Mutational design of a minibinder against a YdcF family protein

The target is a YdcF family protein from Rhodospirillaceae, or possibly one domain of it.

Target sequence: MAHVMRYLRNDESVMVIALGAAVRTDGSVSPAMRRRVALAARTVLAWPHARLVVSGGYGKRHPPGVPPEAHLMAELAREAGVPSDRLVLEAESGDTLGNARHALDLVAGADPMPGRIVVVTDAPHLRRALWCFRRVARGRGLTVTIDGLGAPITDHRARRSAQFWEILALLVYLPRLWRVRRVVTAPVPGHDDAGTAAVGPQDRHHRKDETPP

Starting binder: ESIDDVFDDFLNFNPEEESFPEQTEFLISFFERLLDASKDDPDGFIFVVSLIPVIFSLYIYFFPFDDDDDDDD

Co-folded model of the target and the binder:
């Protein structure tokens, strides 16, 4: 369930970023593109101030003479009812890192700048897409909240691929998470060992007295 | 090449935009590059080497070779 969607206020500025998918060899819209745009459009239409960024240019196997992925996605979004004044095209990116870079440029330059973005792609790609977005945002010092929605996959072939790639991502991440997590998860800024050497949750109002509850 | 560079390329890879053989080639290249990038980190190197047979076994169980080959054509 989209927990984040349940907590959005109607006047909160949100950007939904739909990631591009390959087109068919004849240049027509692929099932992946339809799934992603349908989910993204539905999400944007639920919130009157949300804007939709459709992000994707020319993938590695993009047929010649076919418009960038973002142009096809924009057409789908308009057909789904997304108003043109809430639709932004990012047609330069050719890969997921490019999507993150270019879409976050649009986020940083938006007026108003959103406090939250929602990255939309197929569920198996979502974890990796969020990783790209969070790394780029962190490197630029952006304080935007980054959430994601994965389009469900009913196709057996696509679901098997999703399972494999998710397991691979988890297996590859484990040792990295061990190193990073042991250092990174300080719960409070400025709350460090130097400050806590004597604190020992000292119960500044209890332990010092040694008696009171 | 750093481990983070290899990982960024992994995060940047869109399997749905590539043919299945290209997905396979990417995966093999990813592990080769990760092994090379982790040569100076014995714990990371051993971990990556240990993962390869596990992932291969999982791949075989989740993607029966016969069905995928028939579909691949």
């Amino acid at each position: 369930m989209a927990h984040v969607m349940r907590y959005l206020r109607n006047d909160e500025s949100v950007m939904v970023i739909a990631l591009g998918a390959a087109v068919r060899t004849d240049g027509s819209v692929s099932p992946a593109m339809r799934r992603r745009v349908a989910l993204a459009a539905r999400t944007v239409l639920a919130w009157p101030h949300a804007r939709l960024v459709v992000s994707g240019g020319y993938g590695k196997r993009h047929p010649p003479g076919v418009p960038p992925e973002a142009h096809l996605m924009a057409e789908l979004a308009r057909e789904a009812g997304v108003p043109s004044d809430r639709l932004v095209l990012e047609a330069e990116s050719g890969d997921t890192l490019g999507n993150a870079r270019h879409a976050l440029d649009l986020v940083a330059g938006a007026d108003p700048m959103p406090g939250r973005i929602v990255v939309v792609t197929d569920a198996p790609h979502l974890r990796r897409a969020l990783w790209c977005f969070r790394r780029v945002a962190r490197g630029r010092g952006l304080t935007v909240t980054i959430d994601g929605l994965g389009a469900p996959i009913t196709d057996h072939r696509a679901r098997r691929s999703a399972q494999f790639w998710e397991i691979l991502a988890l297996l590859v991440y484990l040792p990295r998470l061990w190193r990073v997590r042991r250092v990174v998860t300080a719960p409070v800024p400025g709350h460090d060992d130097a400050g806590t050497a004597a604190v020992g949750p000292q119960d500044r109002h209890h332990r010092k007295d040694e008696t009171p509850p | 090449e750093s481990i983070d560079d290899v990982f960024d390329d992994f995060l940047n890879f869109n399997p749905e935009e590539e043919s299945f053989p290209e997905q396979t080639e990417f995966l093999i290249s990813f592990f080769e590059r990760l092994l090379d990038a982790s040569k100076d980190d014995p714990d990371g190197f051993i971990f990556v080497v240990s993962l390869i047979p596990v992932i291969f076994s999982l791949y075989i169980y989740f993607f029966p070779f016969d069905d995928d080959d028939d579909d691949d054509d």

All structures and effects on binding described here were predicted by computer, not measured in a laboratory.

1. The first candidate changed binder Asn14 to Pro and Ile55 to Val, and the predicted effect was neutral. In a loop, Pro14 met target Ala22, where Asn had no lasting contact. In the third helix, the shorter Val55 kept target Leu168 but lost Phe164, while binder Phe26 gained target Arg61. Gains and losses may have cancelled, and the starting design remained the parent.

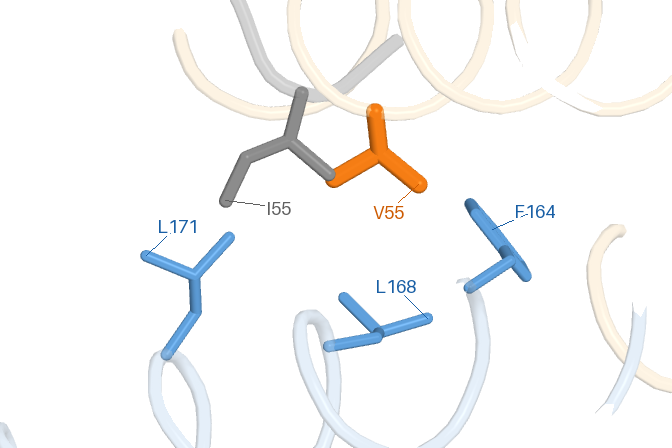
Binder Ile55 to Val beside target Phe164, Leu168 and Leu171, with the old side chain gray, the new one orange and target residues blue. These views use one predicted model apiece and draw its polar contacts as dashes; the text goes by what most predictions agree on, which may be fewer bonds.

2. With Phe10 changed to Tyr and Phe26 to Leu, the binder was predicted to bind worse. Phe10, in the first helix, had rested against target Trp165, Leu168 and Ala169, and Phe26, in the second, against Trp165. The candidate could not be placed reliably and was dropped. Either an added hydroxyl on this nonpolar surface or the loss of a ring could have been responsible.

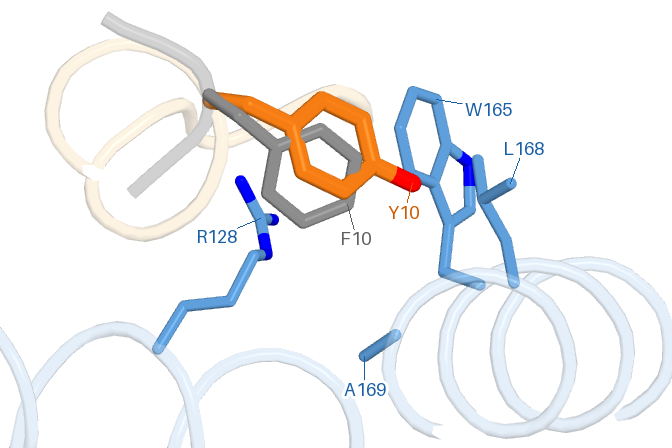
Binder Phe10 to Tyr, laid onto the parent's pose, with target Arg128, Trp165, Leu168 and Ala169.

3. Phe10 to Trp, tried alone, had a negative predicted effect. Again no dependable binding arrangement emerged, and the parent stood. The larger indole ring may not have fitted the space that Phe occupied beside target Trp165, Leu168 and Ala169.

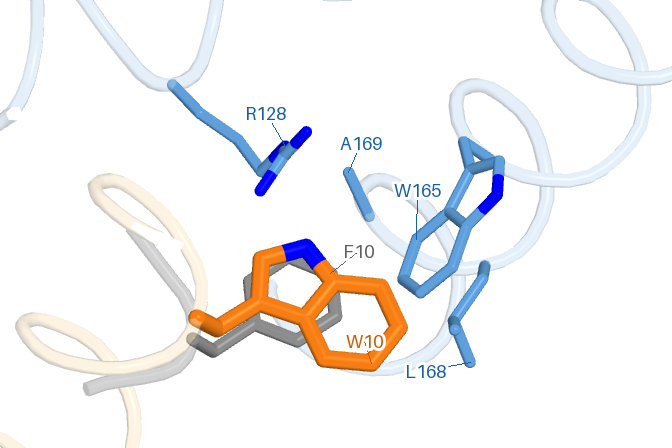
Binder Phe10 to Trp, overlaid on the parent's pose, near target Arg128, Trp165, Leu168 and Ala169.

4. When Phe63 became Leu, the modelled interface improved. In the loop after the third helix, Phe had lain against target Ser161 and Phe164, whereas Leu only grazed Arg160 and Ser161. Neighbouring binder Pro64, however, now rested on target Arg157, so the smaller side chain perhaps let the loop settle more favorably. This candidate became the parent.

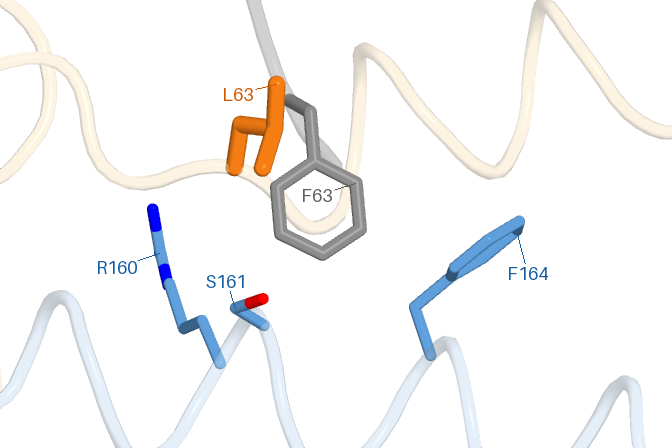
Binder Phe63 to Leu with target Arg160, Ser161 and Phe164.

5. A candidate combining Glu18 to Asp with Leu27 to Arg was expected to be a much weaker binder. In the parent, loop residue Glu18 formed a salt bridge with target Arg61, and Leu27, in the second helix, sat against target Phe164 and Trp165. The candidate's position was uncertain, and it was discarded. A charge among those rings would plausibly be costly, but shortening the acid may also have mattered.

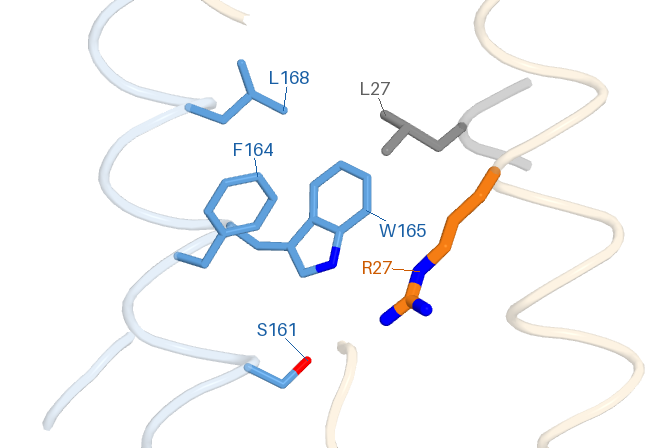
Binder Leu27 to Arg among target Ser161, Phe164, Trp165 and Leu168.

6. Asn12 to Ala left predicted binding essentially unchanged. Asn, in the first helix, had only brushed target Asp95, and Ala found no regular partner. The binder shifted: its Asp9 paired with target Lys60, its Glu16 exchanged target Arg36 for Arg35, and its Glu17 left target Ala22. These exchanges apparently balanced, and the parent was kept.

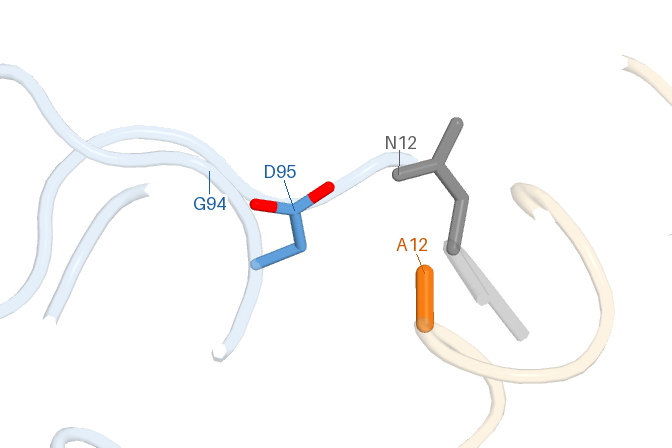
Binder Asn12 to Ala near target Gly94 and Asp95.

7. Changing Gln23 to Met made the modelled interface deteriorate. From the second helix, Gln had both leaned on target Trp165 and hydrogen-bonded to it. Met has a similar length but lacks the amide, which may explain why the candidate had no well-defined placement. Gln23 was retained.

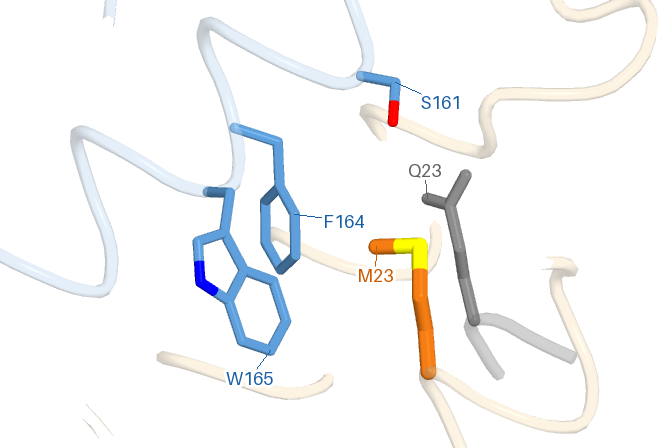
Binder Gln23 to Met with target Ser161, Phe164 and Trp165.

8. Phe10 to Leu together with Glu17 to Leu had a strongly positive predicted effect. Leu10 kept target Trp165 and Leu168 and touched Val172 in place of Ala169, while Leu17, in the loop, kept target Ala22 and added Arg24. As the binder shifted, its Leu11 took up target Ala169 and its Glu16 switched from target Arg36 to Arg35. Binder Phe7 lost target Arg176, and binder Glu22 lost its salt bridge with target Arg61. A smaller residue at position 10 may have seated the helix better, consistent with the Trp result, but neither mutation could be credited alone. Both passed into the new parent.

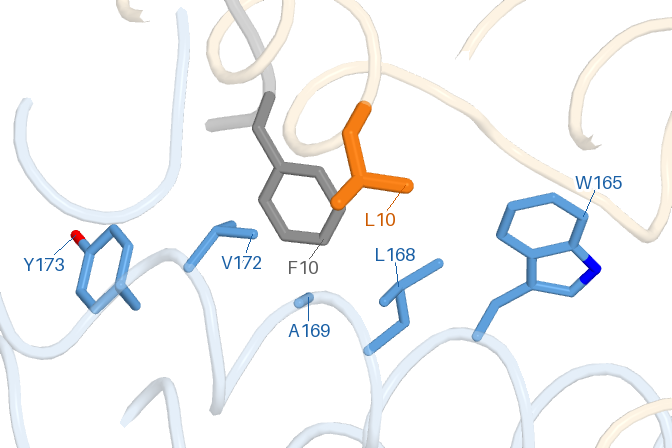
Binder Phe10 to Leu against target Trp165, Leu168, Ala169, Val172 and Tyr173.

9. Asp66 to Tyr made no appreciable difference to the prediction. In the binder's acidic tail, Asp had formed a salt bridge with target Arg157, whereas Tyr made no persistent contact. Elsewhere, binder Arg33 approached the like-charged target Lys60. The salt bridge seemed dispensable, perhaps because it was exposed to water, and the parent was unchanged.

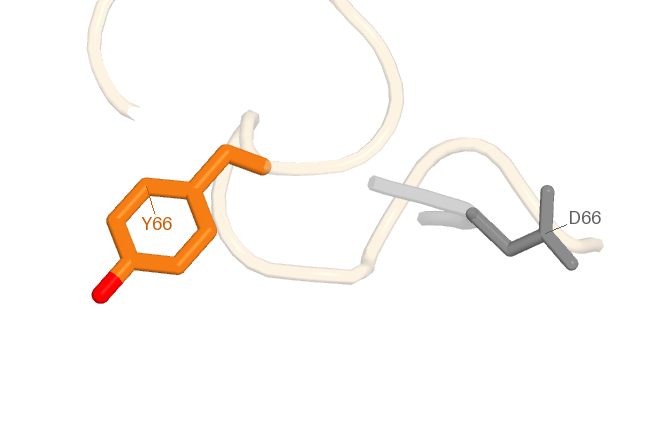
Binder Asp66 to Tyr, with the parent laid onto the candidate's pose and no target residue close enough to draw.

10. With Leu27 changed to Val, the candidate was predicted to bind far worse. Leu had bridged target Phe164 and Trp165, but Val reached only Trp165, and the binder moved. Since Val is also nonpolar, the result suggested that length and shape mattered here, although its poorer fit to a helix may have contributed. Leu27 stayed.

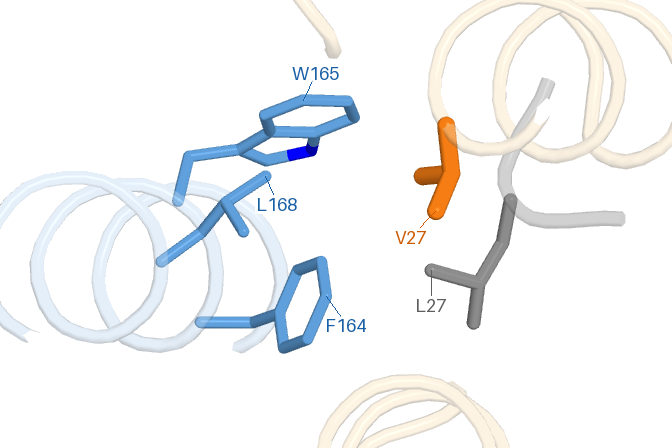
Binder Leu27 to Val beside target Phe164, Trp165 and Leu168.

11. The predicted effect of Phe65 to Asp was negligible. At the start of the tail, Phe had no stable contact with the target, and Asp made only glancing contact with target Arg157. Such a peripheral position seemed indifferent to the added charge, and the mutation was not adopted.

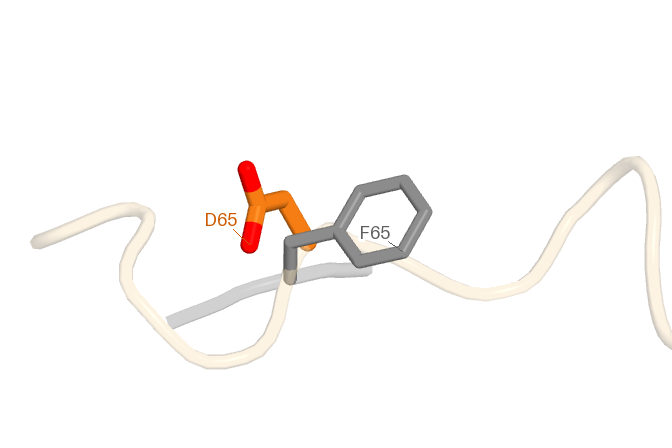
Binder Phe65 to Asp, with no target residue near enough to be shown.

12. Leu27 to Ser caused the modelled interface to deteriorate sharply. The candidate lacked a credible docked position and was set aside. Small, polar Ser presumably could not cover target Phe164 and Trp165 as Leu had. Taken with Arg and Val, this pointed to a need for a nonpolar side chain long enough to reach both rings.

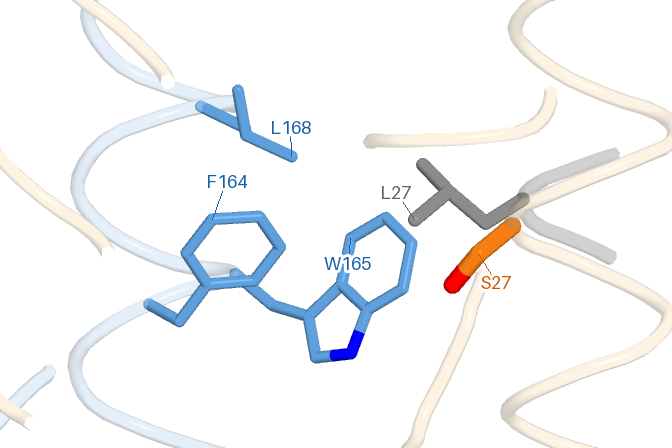
Binder Leu27 to Ser with target Phe164, Trp165 and Leu168.

13. A candidate changing Phe13 to Trp and Tyr61 to Thr was predicted to bind about as well as the parent. In the loop, Trp13 kept target Trp165 and added Arg61. In the third helix, Thr61 preserved the hydrogen bond to target Arg160, understandably, since it used the binder's backbone. Binder Phe7 and Leu11 also gained target Arg176 and Arg128, respectively. The extra contacts brought no clear benefit, and neither mutation was kept.

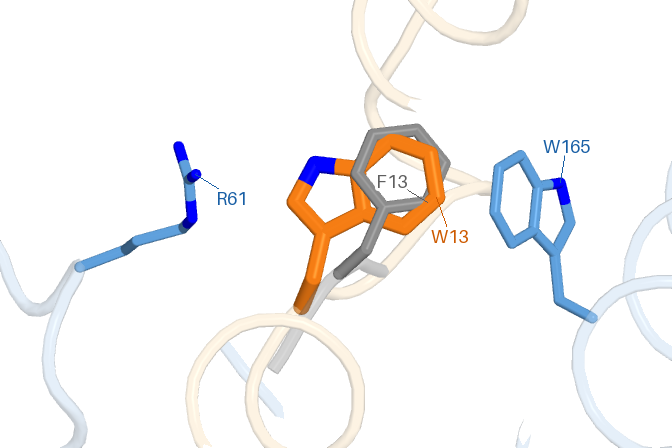
Binder Phe13 to Trp near target Arg61 and Trp165.

14. Phe7 to Met and Asp8 to Tyr, both in the first helix, together gave a candidate expected to be a weaker binder. Met7 kept target Val172 and added Tyr173. Tyr8 gave up Asp's salt bridge with target Arg176, instead touching target Gly94 and hydrogen-bonding to the backbone of target Tyr58. Target Ala169 passed from binder Leu11 to Leu10, and binder Phe47 met target Pro175. Losing the salt bridge may have outweighed these gains, though the mutations were not separated. Both were dropped.

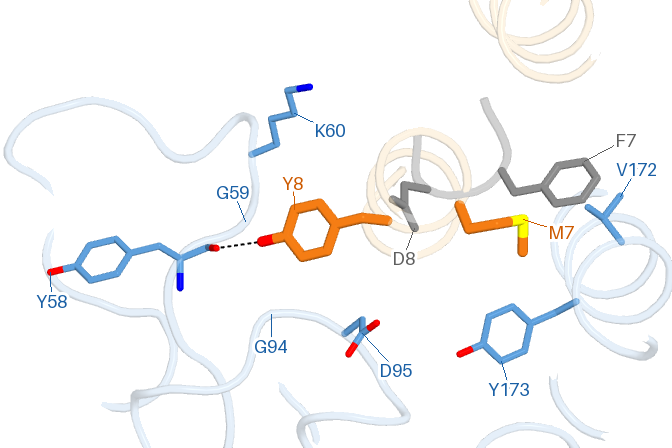
Binder Phe7 to Met and Asp8 to Tyr, with target Tyr58, Lys60, Gly94, Asp95, Val172 and Tyr173 among the residues drawn.

15. After Asn14 was changed to Asp, the modelled interface was neither better nor worse. Asn now rested on target Ala22, while Asp only skimmed Ala22 and Ala32. As with the earlier Pro, this loop position appeared tolerant, and the parent was retained.

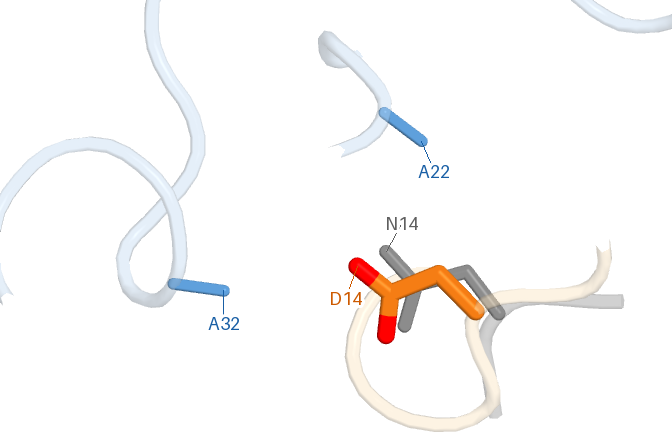
Binder Asn14 to Asp beside target Ala22 and Ala32.

16. Ser2 to Thr had no notable predicted effect. Near the binder's amino terminus, neither residue engaged the target consistently. Binder Asp8 came near the like-charged target Asp95 without an evident penalty. The mutation was not carried forward.

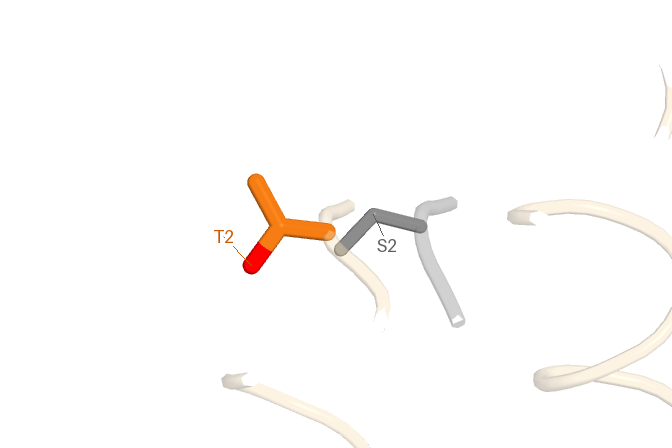
Binder Ser2 to Thr, with no target residue within drawing distance.

17. Asn12 to Ala was tried again on the current parent, and the candidate was predicted to bind better. Asn now lay against target Lys60; Ala kept that contact and added Arg61, while binder Phe20 gained target Arg157. The small, helix-favoring residue may have allowed a closer approach. The same mutation had been neutral before the Leu10 and Leu17 pair shifted the binder, so its value seemed to depend on its surroundings. It was kept.

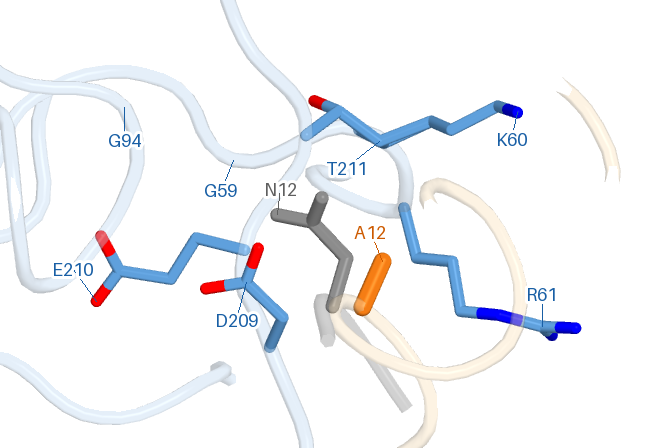
Binder Asn12 to Ala, with nearby target residues including Gly59, Lys60, Arg61 and Gly94.

The last candidate was the best overall, carrying Phe10 to Leu, Asn12 to Ala, Glu17 to Leu and Phe63 to Leu. Its interface was modelled with confidence, and it was predicted to bind far better than the starting design.

Final binder: ESIDDVFDDLLAFNPELESFPEQTEFLISFFERLLDASKDDPDGFIFVVSLIPVIFSLYIYFLPFDDDDDDDD

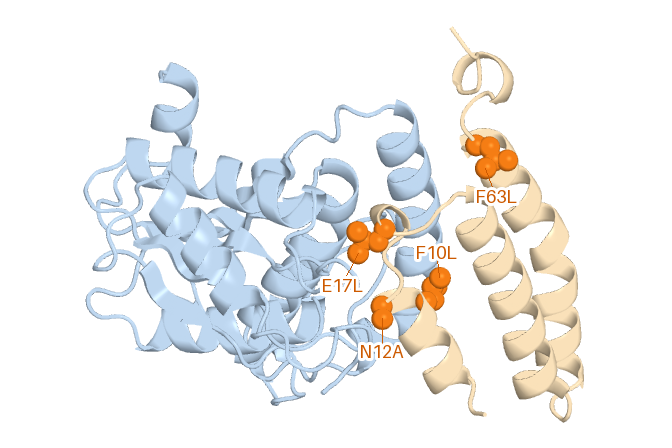
The final complex, with the target pale blue, the binder pale orange and side chains that differ from the start as orange spheres.

The predictions favored a binder that covered the target's nonpolar helical face of Phe164, Trp165, Leu168, Ala169 and Val172 with closely fitted side chains. The clearest preferences were for Leu at binder position 27, spanning target Phe164 and Trp165, and Gln at 23, hydrogen-bonding to target Ser161 and Trp165. Leu at 10 and Leu at 17 were favored as a pair. Binder Phe7, Leu11, Phe13, Pro15, Phe26, Phe30, Ile55, Leu58, Tyr59 and Phe62 completed the nonpolar cover, though they were not tested individually.

At the rim, the predictions favored Ala at binder position 12 in the final arrangement, and Leu over Phe at 63. Acidic binder residues complemented the target's basic border: Asp4 and Asp8 with Arg176, Asp9 with Lys60, and Glu16 with Arg35. Binder positions 2, 14, 65 and 66 appeared tolerant. The models argued against short, polar or charged residues at 27, loss of the amide at 23, and a larger ring at 10, and additional contacts alone did not ensure better predicted binding.